# Interface mutations in a nanobody designed against a MarR family regulator

The target is a protein annotated as a MarR family transcriptional regulator, and the sequence used here may represent only one domain of it. The site is a helical surface rich in glutamate and arginine, with a tryptophan and small alanine side chains among the charged residues.

Target sequence: MEFVVKRVYEQPDPDDGYRALVDRLWPRGMRKDKAAIDEWAKDLAPSAELRSWYHQDLDARREEFAARYREELSASEAVEDFLRRTGGQERVTLLYAARDTQHNHALVLRDVLQEAAAKG

The binder is a nanobody (VHH) of 119 residues, whose three variable loops are called CDR1, CDR2 and CDR3.

Starting binder sequence: EVQLVESGGGLVQPGGSLTLSCAASGSVSSIYLMAWYRQAPGKKRELVAGIFSRGLIFYMDSVKGRFTISRDNAKNSVYLQMNSLRAEDTAVYYCAASVKRGGTLTEYWGQGTLVTVSS

Structure prediction before any mutation:
Amino acid sequence: MEFVVKRVYEQPDPDDGYRALVDRLWPRGMRKDKAAIDEWAKDLAPSAELRSWYHQDLDARREEFAARYREELSASEAVEDFLRRTGGQERVTLLYAARDTQHNHALVLRDVLQEAAAKG
Amino acid sequence: EVQLVESGGGLVQPGGSLTLSCAASGSVSSIYLMAWYRQAPGKKRELVAGIFSRGLIFYMDSVKGRFTISRDNAKNSVYLQMNSLRAEDTAVYYCAASVKRGGTLTEYWGQGTLVTVSS
Repeated sequence: MEFVVKRVYEQPDPDDGYRALVDRLWPRGMRKDKAAIDEWAKDLAPSAELRSWYHQDLDARREEFAARYREELSASEAVEDFLRRTGGQERVTLLYAARDTQHNHALVLRDVLQEAAAKG
Repeated sequence: EVQLVESGGGLVQPGGSLTLSCAASGSVSSIYLMAWYRQAPGKKRELVAGIFSRGLIFYMDSVKGRFTISRDNAKNSVYLQMNSLRAEDTAVYYCAASVKRGGTLTEYWGQGTLVTVSS
């Protein structure tokens, strides 16, 4: 099973497999009937307080954000539950709205999911 | 309502070692994360290492393999063992505690301890 990331605003592709939105808020300007989303996995998104803290100083807090987000995921059942729901899929595409394709929470989550699936 | 006291700073030669200590008092049961930051003259304060109350540890890439963070729960203290010190490690080192309460994050800071790495 492969986990990949993709911006939610990019065109859906049949090769995306299972499409899960991993943002807490619905993407601005995205119609639900056009999103081709199999699941809105809000419980995998960073908490509101973590996002608020991070946005106060994005550049200075990037590495610490990743550590804090990993801690939130480790303290929750959401990762294990998601792996159970998606266990039959060849590919799971994690969808996110953030404009920065190199530094976003979906990349951290992909790594956490890959690590957790390898241990199971 | 959390107080932090750092100690252990000093002058050391390149390649040397120091251990920094941070003792927490007050409402310590609510501490979610304890971390070390440092600030060199003319630079922004930067993260060094941290330890979450649940035990997860992280390090800045530039200190991995040289620095080790540890915790003594009985003393509510966190330690930073700094080995193989370099001139670029010279900075004021700050201990910080993050507290989660009702969806709000509050940070408390110590006064800092100076580490000087010089020949």

Residues are numbered sequentially along each chain, without an antibody numbering scheme. All structures and effects on binding described here come from computation, and none has been measured.

In the starting model, the binder's CDR2 residues F52, R54, L56 and F58 cover a stretch of the target from A67 to A75. In CDR3, S98 and E107 engage target R68, K100 pairs with target E72, and L105 rests against target W53. The binder's framework adds Y37 and L47, both facing target E64. Each variant is compared with the parent sequence, meaning the best design up to that point.

## CDR3 and the surface around target W53

L105G, in CDR3, is expected to enhance affinity greatly. The leucine lies against target W53, whereas the glycine keeps no stable contact with the target. New contacts appear elsewhere: binder M60 packs against target E63, and binder R101 forms a salt bridge with target E71. Removing the side chain may let the loop and the rest of the binder settle more favorably, outweighing the lost packing. L105G is carried forward.

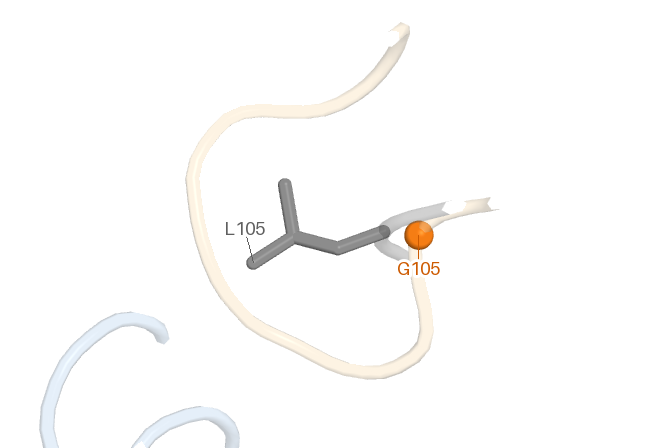
Close-up of binder L105G, with the old side chain in gray and the new residue in orange; target residues, blue in these close-ups, are too distant to be drawn here. In every panel, a dashed line is a polar contact in that particular model; some don't hold up in repeat predictions, and the text doesn't count them.

The combination of Y32E in CDR1 with R101N and T104Y in CDR3 is predicted to be severely damaging. In the parent sequence, binder R101 pairs with target E71, while Y32 only grazes target R68 and E71, and T104 grazes target Q56. The variant cannot be placed reliably on the target, so its contacts are unknown. Removing a positive charge and adding a negative one may suit this glutamate-rich surface poorly, but the effects of the three mutations cannot be separated. The parent sequence is kept.

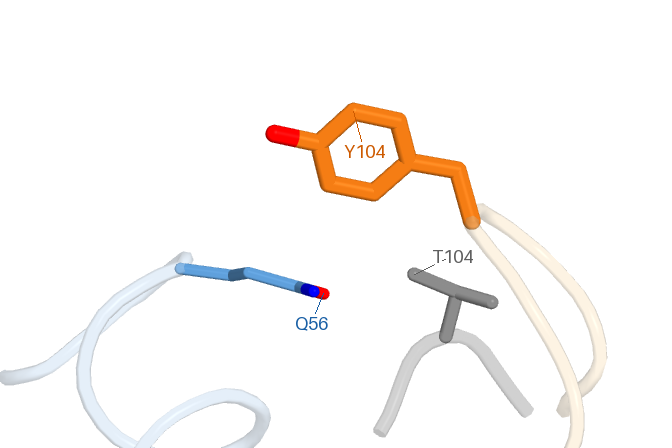
Binder T104Y near target Q56, with the variant superimposed on the parent pose.

G105M is expected to reduce affinity sharply. Unlike glycine, methionine packs against target E49, L50 and W53, yet the salt bridge between binder R101 and target E71 disappears. Both leucine and methionine thus fare worse than glycine, which suggests that, with the rest of CDR3 as it stands, a bulky side chain here costs more than its packing returns. The parent sequence retains G105.

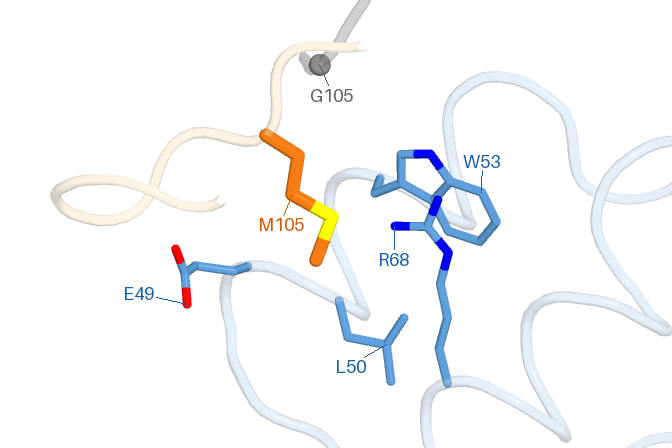
Binder G105M with target E49, L50, W53 and R68.

## CDR2 and the helix around target E71

L56M is predicted to be advantageous. Both side chains lie against target R70 and E71, so a change of partners does not explain the gain. Methionine is unbranched and more flexible than leucine, and may fit more closely along the aliphatic portions of these charged residues. L56M joins L105G in the parent sequence.

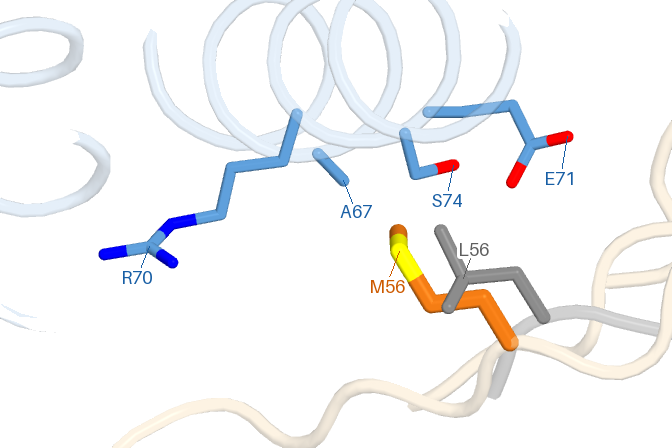
Binder L56M with target A67, R70, E71 and S74.

R54Q is expected to reduce affinity substantially. Binder R54 forms a salt bridge with target E71 and packs against target A75, and with glutamine in its place no dependable binding arrangement emerges. Glutamine can still form hydrogen bonds, but it is shorter and uncharged, so arginine's charge and reach probably help anchor CDR2. R54 stays.

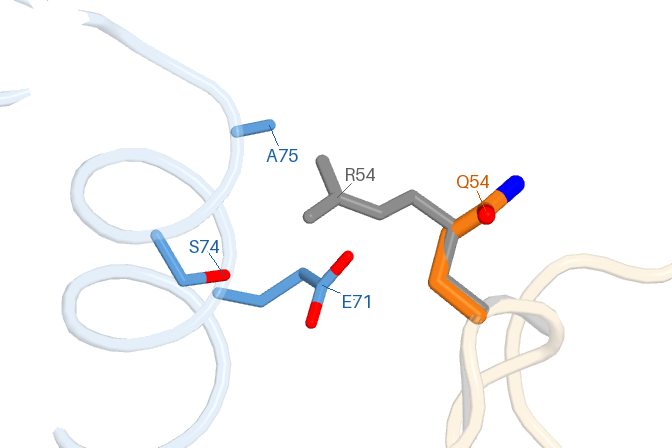
Binder R54Q overlaid on the parent pose, beside target E71, S74 and A75.

The F52E variant is predicted to be highly damaging. The ring of binder F52 spans target A67, R68 and E71, while the glutamate variant has no well-defined position on the target. The mutation removes a broad nonpolar surface and would bring a negative charge close to target E71, either of which could account for the result. It is not carried forward.

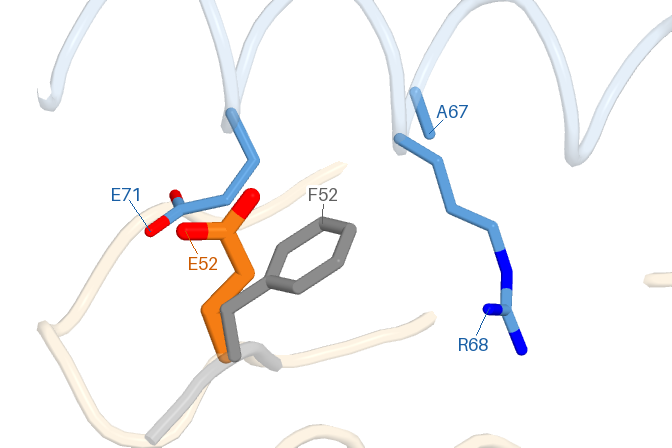
Binder F52E superimposed on the parent pose, with target A67, R68 and E71.

## CDR1 and CDR3 at target E64 and R68

Together, L33H, S98N and T104M are expected to reduce affinity greatly. In the parent sequence, binder L33 in CDR1 packs against target E64, S98 makes a hydrogen bond to target R68, and T104 makes only glancing contact with target W53 and R68. The modelled complex of the variant is too uncertain to interpret. Disturbed contacts at target E64 and R68 are a plausible cause, although no single mutation can be blamed, and none is kept.

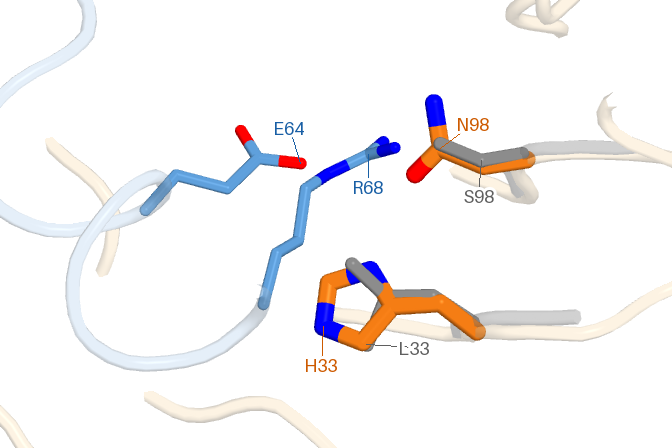
Binder L33H and S98N overlaid on the parent pose, with target E64 and R68.

A variant carrying L33T, F58Y and T104V is predicted to be strongly damaging. It puts a smaller, more polar residue where binder L33 meets target E64, adds a hydroxyl to the ring that rests on target A67, and removes the hydroxyl from the peripheral binder T104. No reliable placement is found. Either packing contact could be the sensitive one, and the parent sequence is unchanged.

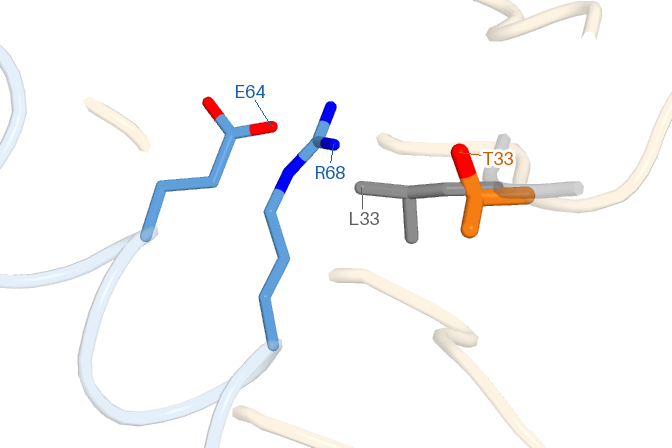
Binder L33T on the parent pose, next to target E64 and R68.

On its own, L33D is expected to reduce affinity steeply. Leucine offers a nonpolar surface to target E64, whereas aspartate would set one carboxylate near another. Lost packing and charge repulsion are both reasonable explanations, but the variant yields no trustworthy complex in which to check them. L33 is retained.

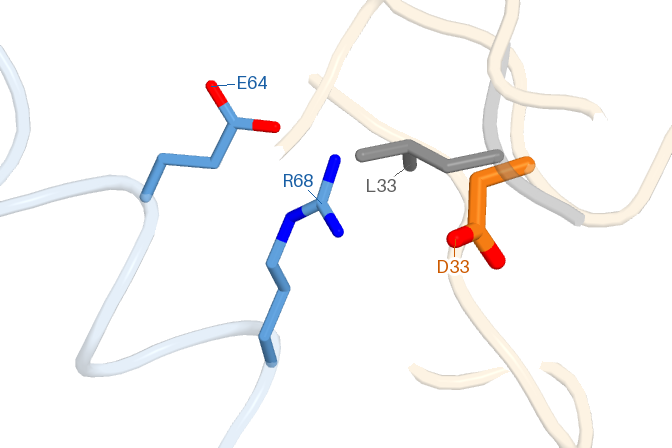
Binder L33D superimposed on the parent pose, with target E64 and R68.

L33I is also predicted to be severely damaging. Isoleucine preserves the size and nonpolar character of the leucine that lies against target E64, yet the binder no longer has a clear position on the target. Because isoleucine branches closer to the backbone, the result suggests that this position depends on leucine's shape, either at the interface or within the nanobody itself. Hydrophobicity alone appears insufficient, and leucine again stays.

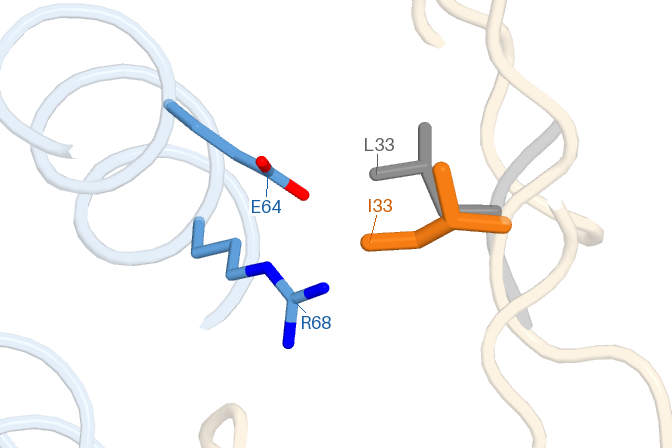
Binder L33I with target E64 and R68.

The CDR3 combination S98G, G105M and E107D is expected to enhance affinity. The binder shifts on the target, and G98 gives up the serine's hydrogen bond to target R68, keeping only a marginal contact. In the parent sequence, binder E107 sits near the like-charged target E64 without a steady favorable partner. The shorter D107 remains near E64, but forms salt bridges with target R61 and R68 and both packs against and hydrogen bonds to target W53. Binder M105 lies against target E49, L50 and W53. In CDR1, Y32 and L33 gain packing against target R68, and Y32 also forms a hydrogen bond to it.

G105M alone is predicted to be damaging despite reaching the same three target residues, so its effect appears to depend on its surroundings. Glycine at 98 and aspartate at 107 may allow an arrangement that accommodates the methionine, although the gain cannot be assigned to any one mutation. All three enter the parent sequence, alongside L56M.

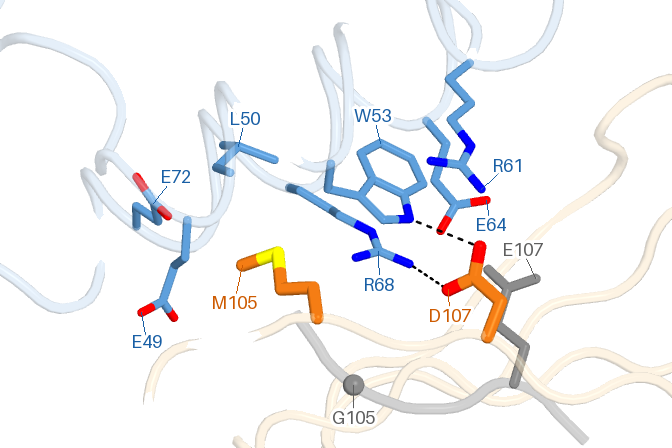
Binder E107D and G105M with target E49, L50, W53, R61, E64, R68 and E72.

## Aromatic and charged contacts around target R68

Against this parent sequence, F52Y is predicted to be highly damaging. Phenylalanine still covers target A67, R68 and E71, and adding a single hydroxyl leaves the binding arrangement unresolved. The ring may occupy a close-fitting space with little room, or no hydrogen-bond partner, for a polar group. F52 is kept.

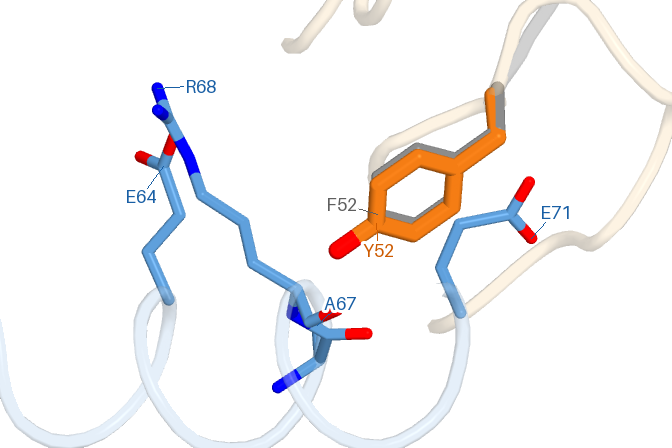
Binder F52Y overlaid on the parent pose, with target E64, A67, R68 and E71.

Combining Y32V, L33A and D107N is expected to reduce affinity greatly. All three original binder residues contact target R68. Valine lacks the ring and hydroxyl of Y32, alanine has less reach toward target E64 and R68, and asparagine cannot form salt bridges with target R61 and R68. The variant has no credible modelled placement, which is consistent with a role for this cluster but does not show which member matters most. The mutations are discarded.

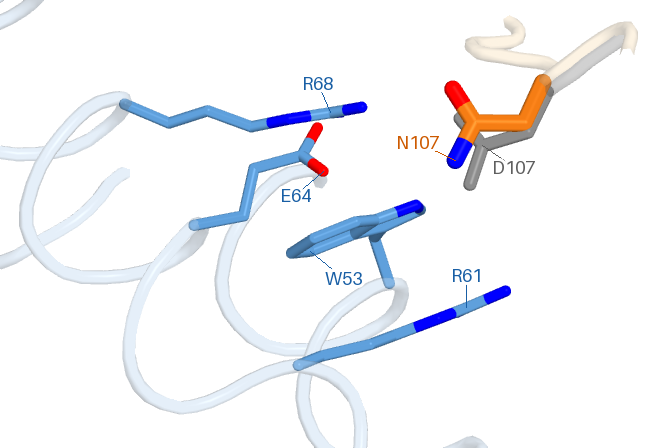
Binder D107N superimposed on the parent pose, with target W53, R61, E64 and R68.

## CDR3 beside target E49 and L50

T104N is predicted to be tolerated, with essentially no change in affinity. Threonine only brushes target E49, and asparagine makes no persistent contact, so this binder position seems to contribute little in the current arrangement. With no clear gain, the parent sequence keeps T104.

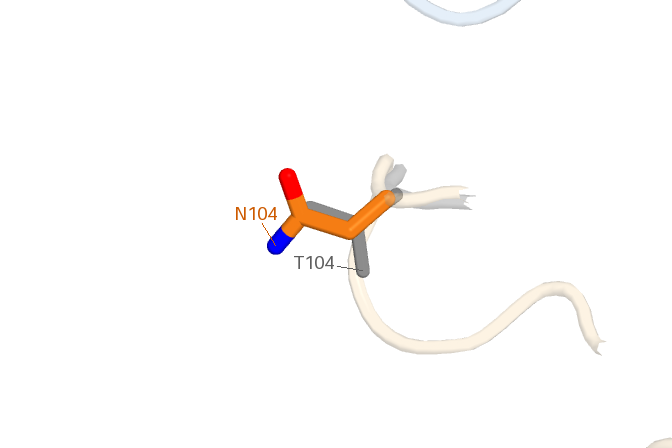
Binder T104N, with no target residue near enough to be drawn.

M105I is expected to reduce affinity substantially. Isoleucine packs against the same target residues as methionine, namely E49, L50 and W53, so the contacts alone do not explain the loss. A shorter side chain that branches near the backbone may fit this patch less well or constrain the loop. M105 remains.

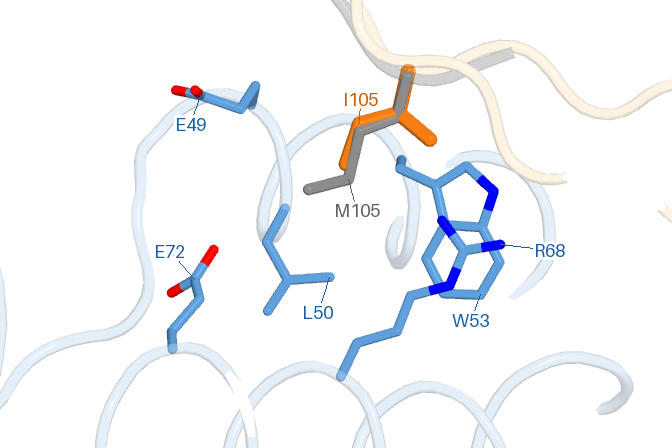
Binder M105I with target E49, L50, W53, R68 and E72.

## CDR2 over target A67

F52H is predicted to be strongly damaging. Histidine puts a smaller, more polar ring in place of the one covering target A67, R68 and E71, and the variant cannot be positioned with confidence. Taken with the glutamate and tyrosine variants, this suggests that the position needs a fully nonpolar ring and that aromatic character is not enough. The parent sequence is retained.

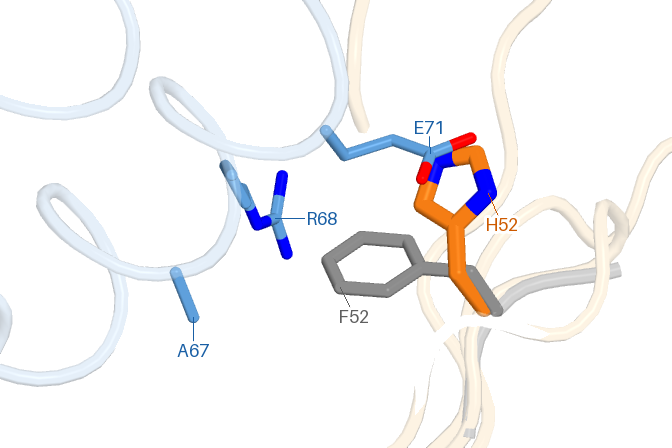
Binder F52H overlaid on the parent pose, with target A67, R68 and E71.

## The interface as a whole

The best design carries L56M, S98G, L105M and E107D relative to the starting sequence. Together these mutations are expected to enhance affinity greatly, and the interface is modelled with confidence.

Final binder sequence: EVQLVESGGGLVQPGGSLTLSCAASGSVSSIYLMAWYRQAPGKKRELVAGIFSRGMIFYMDSVKGRFTISRDNAKNSVYLQMNSLRAEDTAVYYCAAGVKRGGTMTDYWGQGTLVTVSS

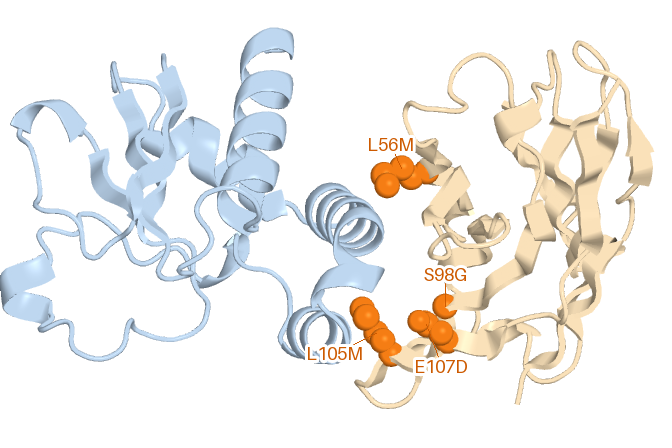
The whole final complex, with the target in pale blue, the binder in pale orange and the side chains that differ from the start shown as orange spheres.

The predictions favor a binder that lays nonpolar side chains along the target's charged helical surface and adds a few well-placed opposite charges. In CDR2, this means phenylalanine at 52 over target A67, R68 and E71, arginine at 54 paired with target E71, and methionine in preference to leucine at 56. In CDR1, they favor leucine at 33 against target E64 and R68. Binder Y32, Y37, L47, F58 and M60 also contribute contacts, but their individual requirements are untested.

In CDR3, the predictions favor G98, M105 and D107 as a set, with methionine on target E49, L50 and W53 and aspartate engaging target W53, R61 and R68. Without the changes at 98 and 107, glycine is preferred to leucine or methionine at binder position 105. Position 104 accepts either threonine or asparagine.

The predictions disfavor polar or acidic replacements for binder F52, a neutral glutamine at 54, an aspartate at 33 facing target E64, and isoleucine at either 33 or 105. At these positions, side-chain shape appears to matter as well as chemical class, and even conservative mutations can carry a large predicted cost.